# Mutations in an antibody Fv against a DUF2007 domain-containing protein from Bacteroidota

Target sequence (residues unprefixed): MKDKLVNLVTYRYNHRAEILKDKLEEESIECFVTNASAFGQVIGFRVMVFEKDLEEAMKVYKHIQSLYEDHSTDVLEGPEEEEE

Starting Fv (heavy chain H: and light chain L:, each numbered sequentially): VH: QVQLLESGGKLVKPGGSLRLSCAASGFTFSDYIMIWIRQAPGKGLEWISYINVNSDTIIYADSLMGRFTISRDNAKNSLYLQMNSLRTEDTAVYYCARQKDTGIPSSREYDYDVHWGQGTLVTVSS VL: DIVMTQSPLSLPVTPGEPASISCRSSQSLLYGYVTSNLEWYLQKPGQSPQLLIYLTKVLYSGVPDRFSGSGSGTDFTLKISRVEAEDAGVYYCMQAYQFPYTFGGGTKVEIK

The predicted pose of the binder on its target:
Amino acid sequence: MKDKLVNLVTYRYNHRAEILKDKLEEESIECFVTNASAFGQVIGFRVMVFEKDLEEAMKVYKHIQSLYEDHSTDVLEGPEEEEE
Amino acid sequence: QVQLLESGGKLVKPGGSLRLSCAASGFTFSDYIMIWIRQAPGKGLEWISYINVNSDTIIYADSLMGRFTISRDNAKNSLYLQMNSLRTEDTAVYYCARQKDTGIPSSREYDYDVHWGQGTLVTVSS
Amino acid sequence: DIVMTQSPLSLPVTPGEPASISCRSSQSLLYGYVTSNLEWYLQKPGQSPQLLIYLTKVLYSGVPDRFSGSGSGTDFTLKISRVEAEDAGVYYCMQAYQFPYTFGGGTKVEIK
Repeated sequence: MKDKLVNLVTYRYNHRAEILKDKLEEESIECFVTNASAFGQVIGFRVMVFEKDLEEAMKVYKHIQSLYEDHSTDVLEGPEEEEE
Repeated sequence: QVQLLESGGKLVKPGGSLRLSCAASGFTFSDYIMIWIRQAPGKGLEWISYINVNSDTIIYADSLMGRFTISRDNAKNSLYLQMNSLRTEDTAVYYCARQKDTGIPSSREYDYDVHWGQGTLVTVSS
Repeated sequence: DIVMTQSPLSLPVTPGEPASISCRSSQSLLYGYVTSNLEWYLQKPGQSPQLLIYLTKVLYSGVPDRFSGSGSGTDFTLKISRVEAEDAGVYYCMQAYQFPYTFGGGTKVEIK
């Protein structure tokens, strides 16, 4: 069995990662939060899921982002963009 | 193939100094955090030192009491441990290890990667 | 420094039976919603340690799924659902939550 971790989103603030983690867990999606650091300083909070769960996790993420439209700068690294 | 080859372990007298080297090959050395771990004969593992990719974060275990210095040379794919004021309790196999720096914000895939060398024996004895 | 305490110190196991190893930290490895970075290593006789599990429960590449990890806060467990002969060796937990990182004392798994 192979469950590769992928980065769903990296937030600037811990509380944004907290909100997403809570919602993912409510939907029974395993998730992991780690620090993202540069030059010895924490610059963000990385929310990760298993690749097998990414499609459903993306639905949760997009819903959360729709509630927070005014706060797009909270995202340091978003999900991979879809190609047309 | 990934290789980490420690060298420099030998018998030294208490109070002496010794410099260990770890030669890396088969990967992009400058992308990895480097770590020294030691294991006294018949004992458990002890993490002793950490250096990040550009050497601006260096951490030591408190047990070293300032006697050891970690450094790296990314151009030579090499990690070093300078050991001074050696004591009998420093007798151990010393391992170097790499760890993928997963804190880079632009990484899309979380690729946690850890690999240990084979170790070099340091014996501190009269 | 965070002290990691493992039990049991020695664990004789019959092949095909389950095994469970406990690791307890002297302080909580939780910081808000950040996942506890608790790792498990196996050192087989005459070999360097090899990583089995990271982030408490994520299997490292190439590790069989008979291994599993669980826990949070201060109490962590490694389980082997069906022990095989190749699983013999010393198991160590390590916290990578705060510097200096520290290992547990080890649990020697012996195949009877």

All structures and binding effects described here are computed predictions rather than experimental measurements.

## Trial 1: L:Leu55Asn

L:Leu55Asn, in CDR-L2, is predicted to weaken binding greatly. The leucine rests against Phe32 and Thr34 on a target strand, whereas the variant cannot be placed with confidence. A polar amide probably makes a poor cover for this largely nonpolar patch.

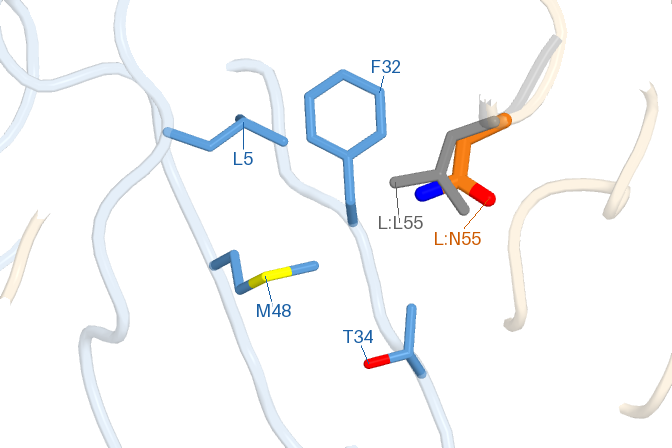
L:Leu55Asn overlaid on the earlier pose near Leu5, Phe32, Thr34 and Met48, with the old side chain gray, the new one orange and target residues blue. Here and below, any dashes link polar atoms that lie close in one sampled model; the text goes by what most predictions agree on, which may be fewer bonds.

## Trial 2: L:Tyr33Val

L:Tyr33Val, in CDR-L1, outperforms the starting design in silico and becomes the running best. Valine retains tyrosine's packing against Glu18 and Lys21, gives up Asp22 and reaches the target's Val33. A compact hydrophobic group may fit better between helix and strand, although L:Val34 loses contact with Val33 and the H:Arg108–Glu80 salt bridge disappears.

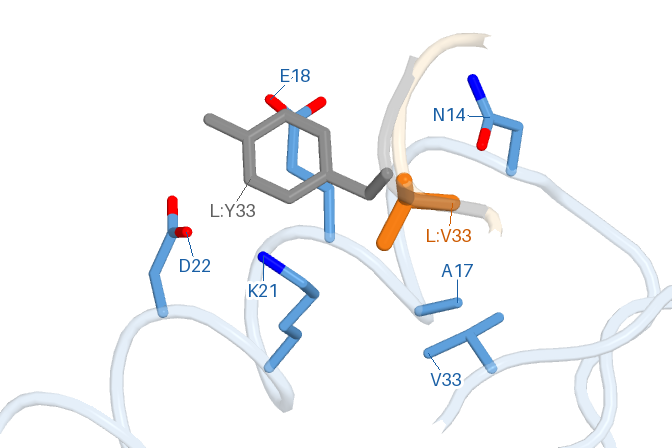
L:Tyr33Val beside the target's Glu18, Lys21, Asp22 and Val33.

## Trial 3: H:Tyr110Glu, L:Val33Tyr, L:Thr35Phe, L:Val58Phe

Together, H:Tyr110Glu, L:Val33Tyr, L:Thr35Phe and L:Val58Phe have a strongly negative predicted effect. No reliable pose emerges. In the running best, H:Tyr110 lies against Leu5, Arg46 and Met48, L:Thr35 hydrogen-bonds to the target's Val33 backbone, and L:Val58 contacts Leu5, Phe32 and Phe50. Added charge or crowding by the new rings could be responsible.

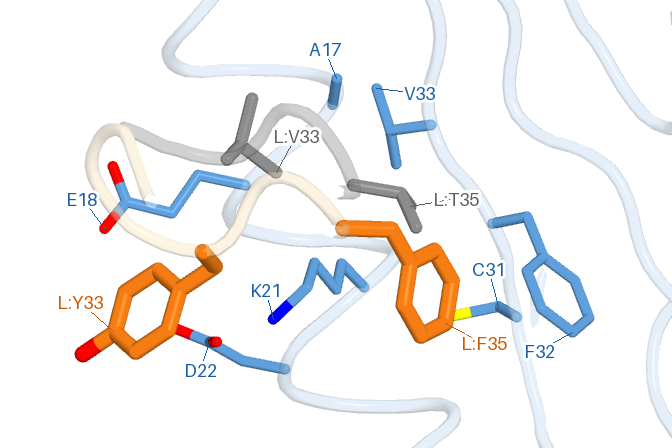
L:Val33Tyr and L:Thr35Phe overlaid on the earlier pose near the target's Glu18, Lys21, Phe32 and Val33.

## Trial 4: H:Asp56Phe, H:Tyr110Ile

H:Asp56Phe with H:Tyr110Ile is inferior to the running best by the score. Position H:56, in CDR-H2, only grazes Phe39 either way. In CDR-H3, H:Ile110 keeps the backbone bond with Leu5 and the Met48 contact, but trades packing on Leu5 and Arg46 for Asn7. Nearby loop residues also lose contacts, suggesting that the ring helps seat the loop.

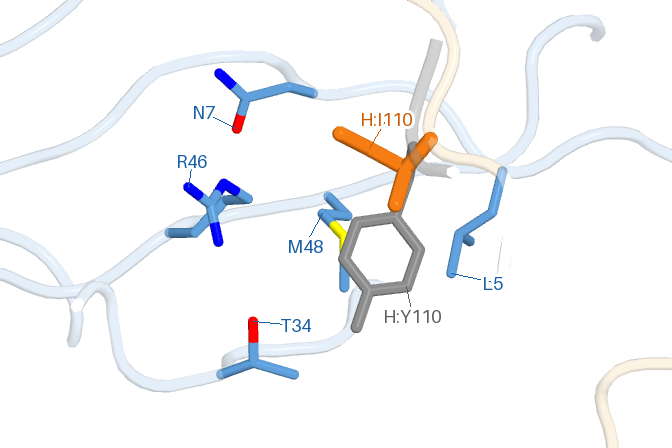
H:Tyr110Ile among Leu5, Asn7, Arg46 and Met48.

## Trial 5: H:Tyr110Ala

H:Tyr110Ala is predicted to impair binding. Alanine touches only Val6, forfeiting tyrosine's contacts with Leu5, Arg46 and Met48, and H:Ser107 loses its backbone bond to Asn7. This isolated mutation suggests that the site needs a large side chain.

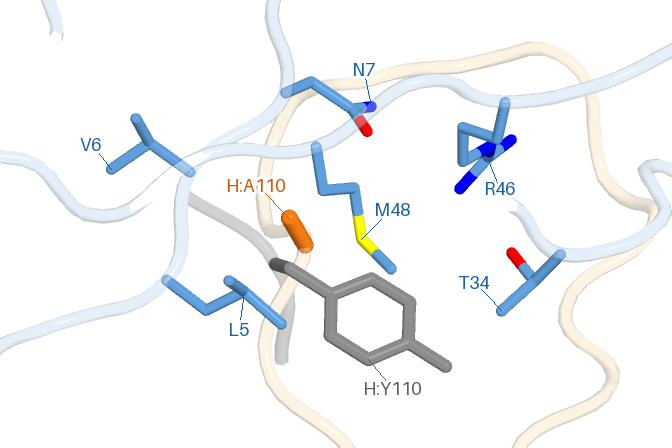
H:Tyr110Ala with Leu5, Val6, Arg46 and Met48.

## Trial 6: H:Gly103Ser, H:Glu109Tyr

The CDR-H3 pair H:Gly103Ser and H:Glu109Tyr is predicted to strengthen binding and is carried forward. Position H:103 switches its backbone hydrogen bond from Arg46 to Ser37. H:Tyr109 gives up glutamate's salt bridge with Lys4, but packs against Lys4, Val6 and Glu51 and hydrogen-bonds to Glu51. A ring with a polar tip plausibly suits this mixed surface, though neither mutation is tested alone.

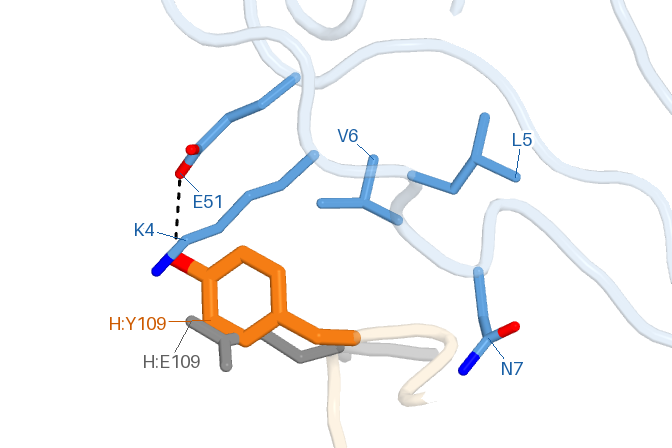
H:Glu109Tyr beside Lys4, Val6 and Glu51.

## Trial 7: H:Ser107Asn, L:Thr35Asp

The variant carrying H:Ser107Asn and L:Thr35Asp underperforms the running best in silico. L:Asp35 preserves threonine's contacts with the target's Phe32 and Val33 and adds a salt bridge with Lys21. H:Asn107, however, lacks serine's backbone bond to Asn7 and only brushes Glu77 and Glu80. That loss, or the cost of desolvating aspartate, may outweigh the new ion pair.

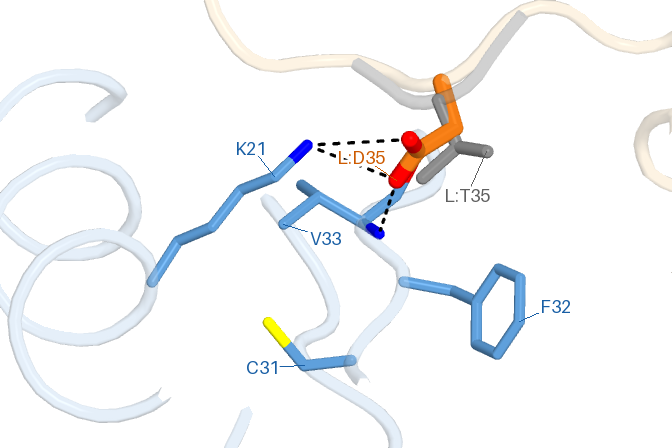
L:Thr35Asp near the target's Lys21, Phe32 and Val33.

## Trial 8: H:Ser103Phe, H:Tyr109Trp

For H:Ser103Phe plus H:Tyr109Trp, the predicted effect is negative. H:Phe103 loses the backbone bond with Ser37 and scarcely meets Arg46. H:Trp109 still covers Lys4 and Val6 but no longer engages Glu51. The extra bulk apparently displaces polar contacts without adding useful packing.

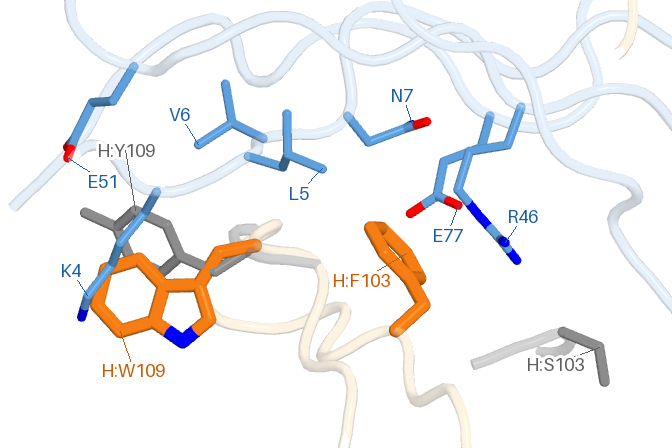
H:Tyr109Trp and H:Ser103Phe with Lys4, Val6, Arg46 and Glu51.

## Trial 9: H:Ile104Leu, H:Arg108Tyr, H:Tyr110Phe, L:Leu30Gln

Combining H:Ile104Leu, H:Arg108Tyr, H:Tyr110Phe and L:Leu30Gln is predicted to improve binding, giving a new running best. Where isoleucine only skims Ser37, H:Leu104 pairs with its backbone and packs against Ala36, Ile43 and Glu77. H:Tyr108 retains arginine's backbone pairing with Asn7, adds packing on Val6, Glu51, Leu54, Glu81 and Glu82, and hydrogen-bonds to Glu51.

H:Phe110 still engages Leu5 and Met48, exchanging Thr34 for Arg46, while position L:30 has no persistent contact before or after. H:Ser106 gains hydrogen bonds to Glu77. Broader CDR-H3 packing is the likely explanation, but the credit cannot be divided.

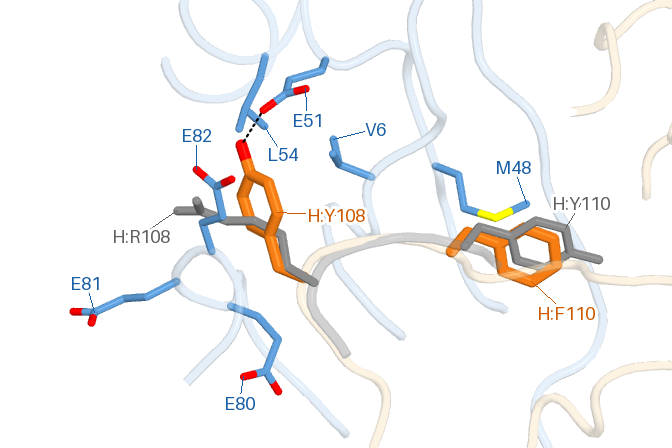
H:Arg108Tyr and H:Tyr110Phe among Val6, Met48, Glu51, Leu54, Glu81 and Glu82.

## Trial 10: H:Thr102Glu, H:Tyr108Leu, H:Tyr109Arg, H:Phe110Leu

With H:Thr102Glu, H:Tyr108Leu, H:Tyr109Arg and H:Phe110Leu, the design is far inferior by the score. Position H:102 keeps its backbone bond to Arg46, but H:Leu108 makes no lasting contact and H:Leu110 hardly reaches Leu5. H:Arg109 forms a salt bridge with Glu51 while sitting near the like-charged Lys4. Removing the aromatic stretch probably unseats the loop.

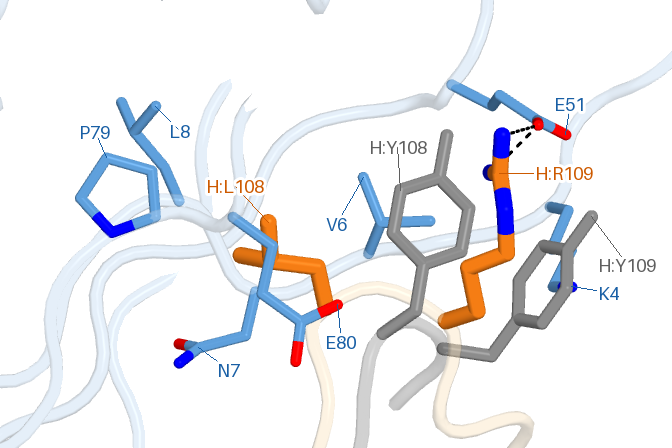
H:Tyr108Leu and H:Tyr109Arg near Lys4, Val6, Asn7 and Glu51.

## Trial 11: H:Pro105Ile

H:Pro105Ile leaves predicted binding essentially unchanged and is not retained. A marginal contact with Glu77 becomes a marginal one with Arg46. Backbone pairing with Ser37 moves from H:Leu104 to H:Ser103, and H:Leu104 leaves Ala36 and Ile43, so these gains and losses may cancel.

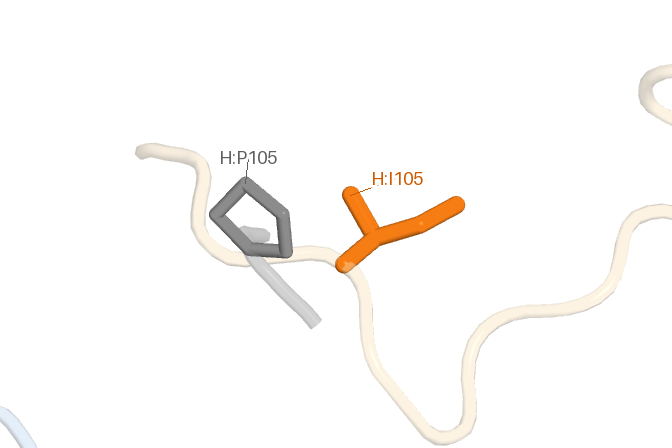
H:Pro105Ile with the earlier binder overlaid on the new pose and no target residue close enough to draw.

## Trial 12: H:Ser55Gly, H:Pro105Ile

H:Ser55Gly alongside H:Pro105Ile has a roughly neutral predicted effect, and the running best stands. Position H:55 has no stable target contact in either form. H:Ile105 now packs against Glu77, but H:Leu104 again leaves Ala36 and Ile43 and cedes Ser37 to H:Ser103. This segment seems to tolerate alternative arrangements.

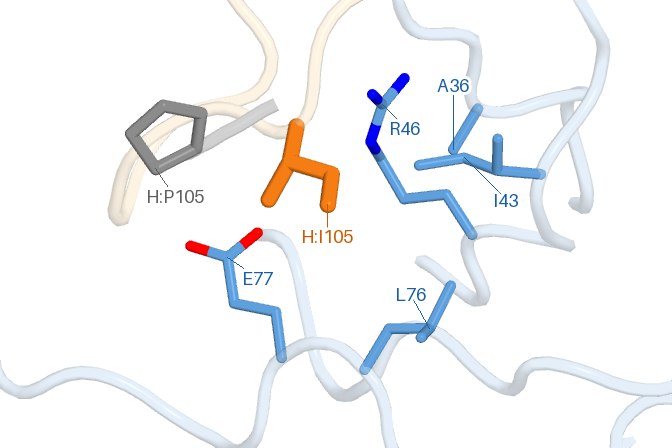
H:Pro105Ile near Ala36, Ile43, Arg46 and Glu77.

## Trial 13: H:Ser103Arg, H:Leu104Val, H:Tyr109Phe, L:Tyr54Phe

The set H:Ser103Arg, H:Leu104Val, H:Tyr109Phe and L:Tyr54Phe is predicted to weaken binding. H:Arg103 gains packing on Ser37, but the shorter H:Val104 loses leucine's packing and backbone bond. H:Phe109 packs as tyrosine does yet lacks the hydroxyl for bonding to Glu51 and Glu82. Framework position L:54 remains peripheral to Leu5. Either loss in CDR-H3 could explain the decline.

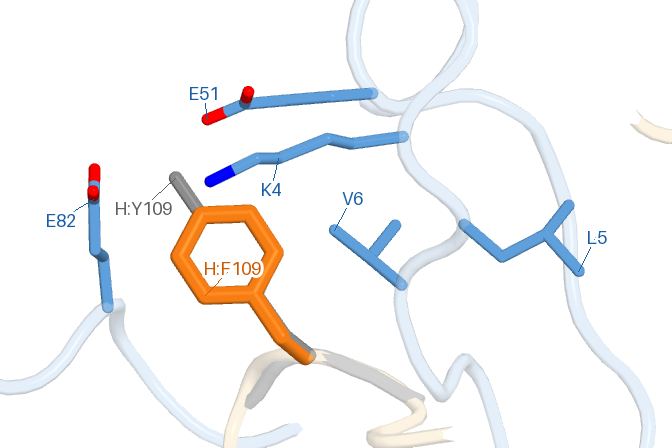
H:Tyr109Phe beside Lys4, Val6, Glu51 and Glu82.

## Trial 14: H:Leu104Ile, H:Pro105Ile, H:Tyr108Arg, L:Thr35Ser

H:Leu104Ile, H:Pro105Ile, H:Tyr108Arg and L:Thr35Ser jointly underperform the running best in silico. H:Ile104 exchanges leucine's contacts for a backbone bond to Arg46, while H:Ile105 reaches Thr10, Ala36 and Glu77. L:Ser35 keeps its bonds to the target's Val33. H:Arg108 forms a salt bridge with Glu51 and touches Glu80, but abandons Val6, Leu54, Glu81 and Glu82. Charge pairing may not compensate for the ring's coverage.

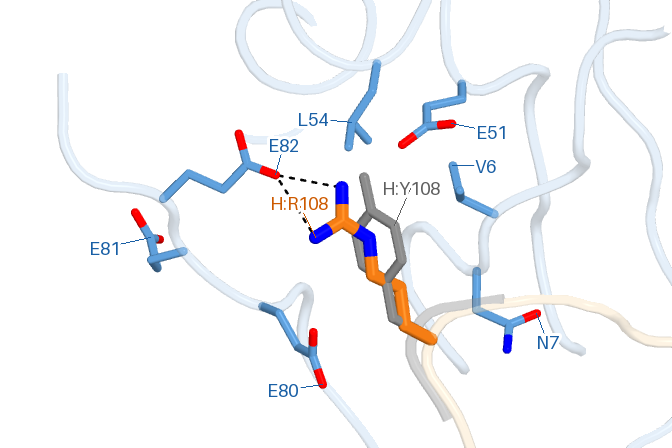
H:Tyr108Arg among Val6, Glu51, Leu54, Glu80 and Glu82.

## Trial 15: H:Leu104Ile, H:Tyr109Asp, L:Val33Gly, L:Thr35Ser

The predicted effect of H:Leu104Ile, H:Tyr109Asp, L:Val33Gly and L:Thr35Ser is sharply negative. H:Ile104 and L:Ser35 behave as in the preceding trial. H:Asp109 forms a salt bridge with Lys4 but loses Val6, Asn7, Glu51 and Glu82. L:Gly33 replaces valine's packing with backbone bonds to Glu18 and Lys21. Reduced packing by both chains is a plausible cause.

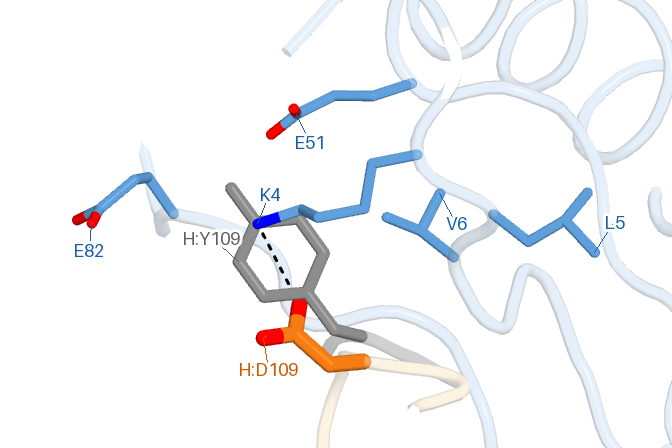
H:Tyr109Asp near Lys4, Val6, Glu51 and Glu82.

## Trial 16: H:Asp111Glu, L:Asn37Leu

H:Asp111Glu with L:Asn37Leu is predicted to impair binding severely. Neither position contacts the target consistently, before or after, and only the packing of H:Tyr108 on Glu51 is lost. The contacts do not explain so large an effect; these residues may support the loop conformations.

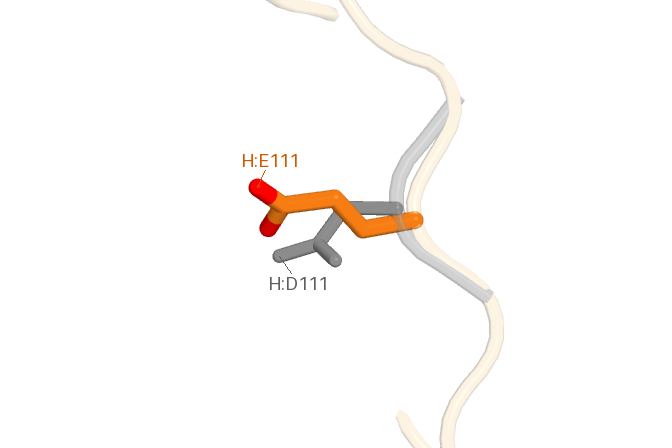
H:Asp111Glu, with no target residue near enough to draw.

## Trial 17: H:Tyr109Met, H:Phe110Pro, L:Tyr54Ile, L:Leu55Lys

Introducing H:Tyr109Met, H:Phe110Pro, L:Tyr54Ile and L:Leu55Lys gives a design that is greatly inferior by the score. Its placement on the target is uncertain. Both heavy-chain mutations remove interface rings, and proline lacks the amide hydrogen that could pair with Leu5. L:Lys55 also puts a charge where leucine covers Phe32 and Thr34. Any of these could contribute.

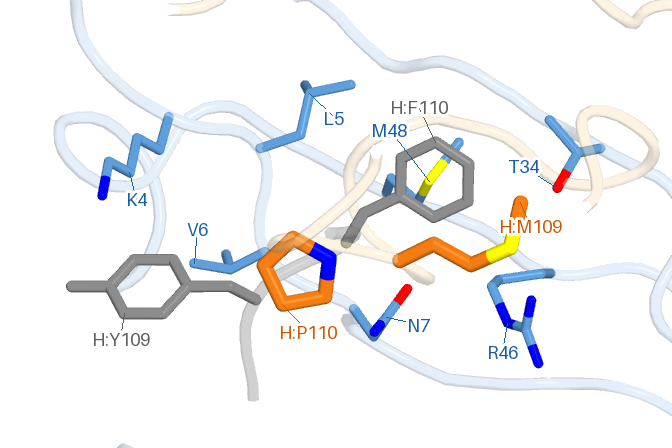
H:Tyr109Met and H:Phe110Pro overlaid on the earlier pose near Lys4, Leu5, Val6 and Met48.

## Final design and target preferences

The overall best is the design from trial 9, which carries H:Gly103Ser, H:Ile104Leu, H:Arg108Tyr, H:Glu109Tyr, H:Tyr110Phe, L:Leu30Gln and L:Tyr33Val. It far outperforms the starting Fv in silico, and its interface is predicted with moderate confidence.

Final sequence: VH: QVQLLESGGKLVKPGGSLRLSCAASGFTFSDYIMIWIRQAPGKGLEWISYINVNSDTIIYADSLMGRFTISRDNAKNSLYLQMNSLRTEDTAVYYCARQKDTSLPSSYYFDYDVHWGQGTLVTVSS VL: DIVMTQSPLSLPVTPGEPASISCRSSQSLQYGVVTSNLEWYLQKPGQSPQLLIYLTKVLYSGVPDRFSGSGSGTDFTLKISRVEAEDAGVYYCMQAYQFPYTFGGGTKVEIK

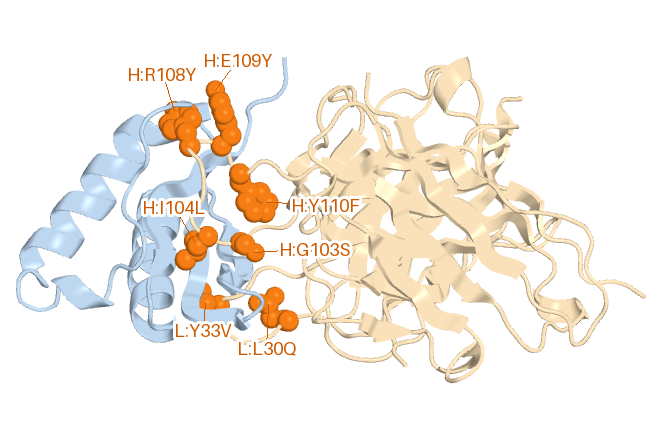
The final complex, with the target pale blue, the binder pale orange and side chains that differ from the start as orange spheres.

The predictions favor an aromatic CDR-H3 stretch whose backbone bonds to the target's Leu5 and Asn7. Tyrosines at H:108 and H:109 cover Val6 and hydrogen-bond to Glu51, while a ring at H:110 covers Leu5 and Met48. The favored design also has leucine at H:104 against Ala36 and Ile43, and small serines at H:103, H:106 and H:107; H:105 accepts proline or isoleucine.

On the light chain, the predictions favor compact hydrophobic residues: valine at L:33 against the helix, and leucine at L:55 and valine at L:58 around Phe32. L:Thr35 bonds to the target's Val33 backbone, and L:Lys57 pairs with Glu30.

They disfavor a polar residue at L:55, alanine at H:110 and, on evidence from combined mutations, trading the CDR-H3 rings for salt bridges or changing H:Asp111 and L:Asn37 together.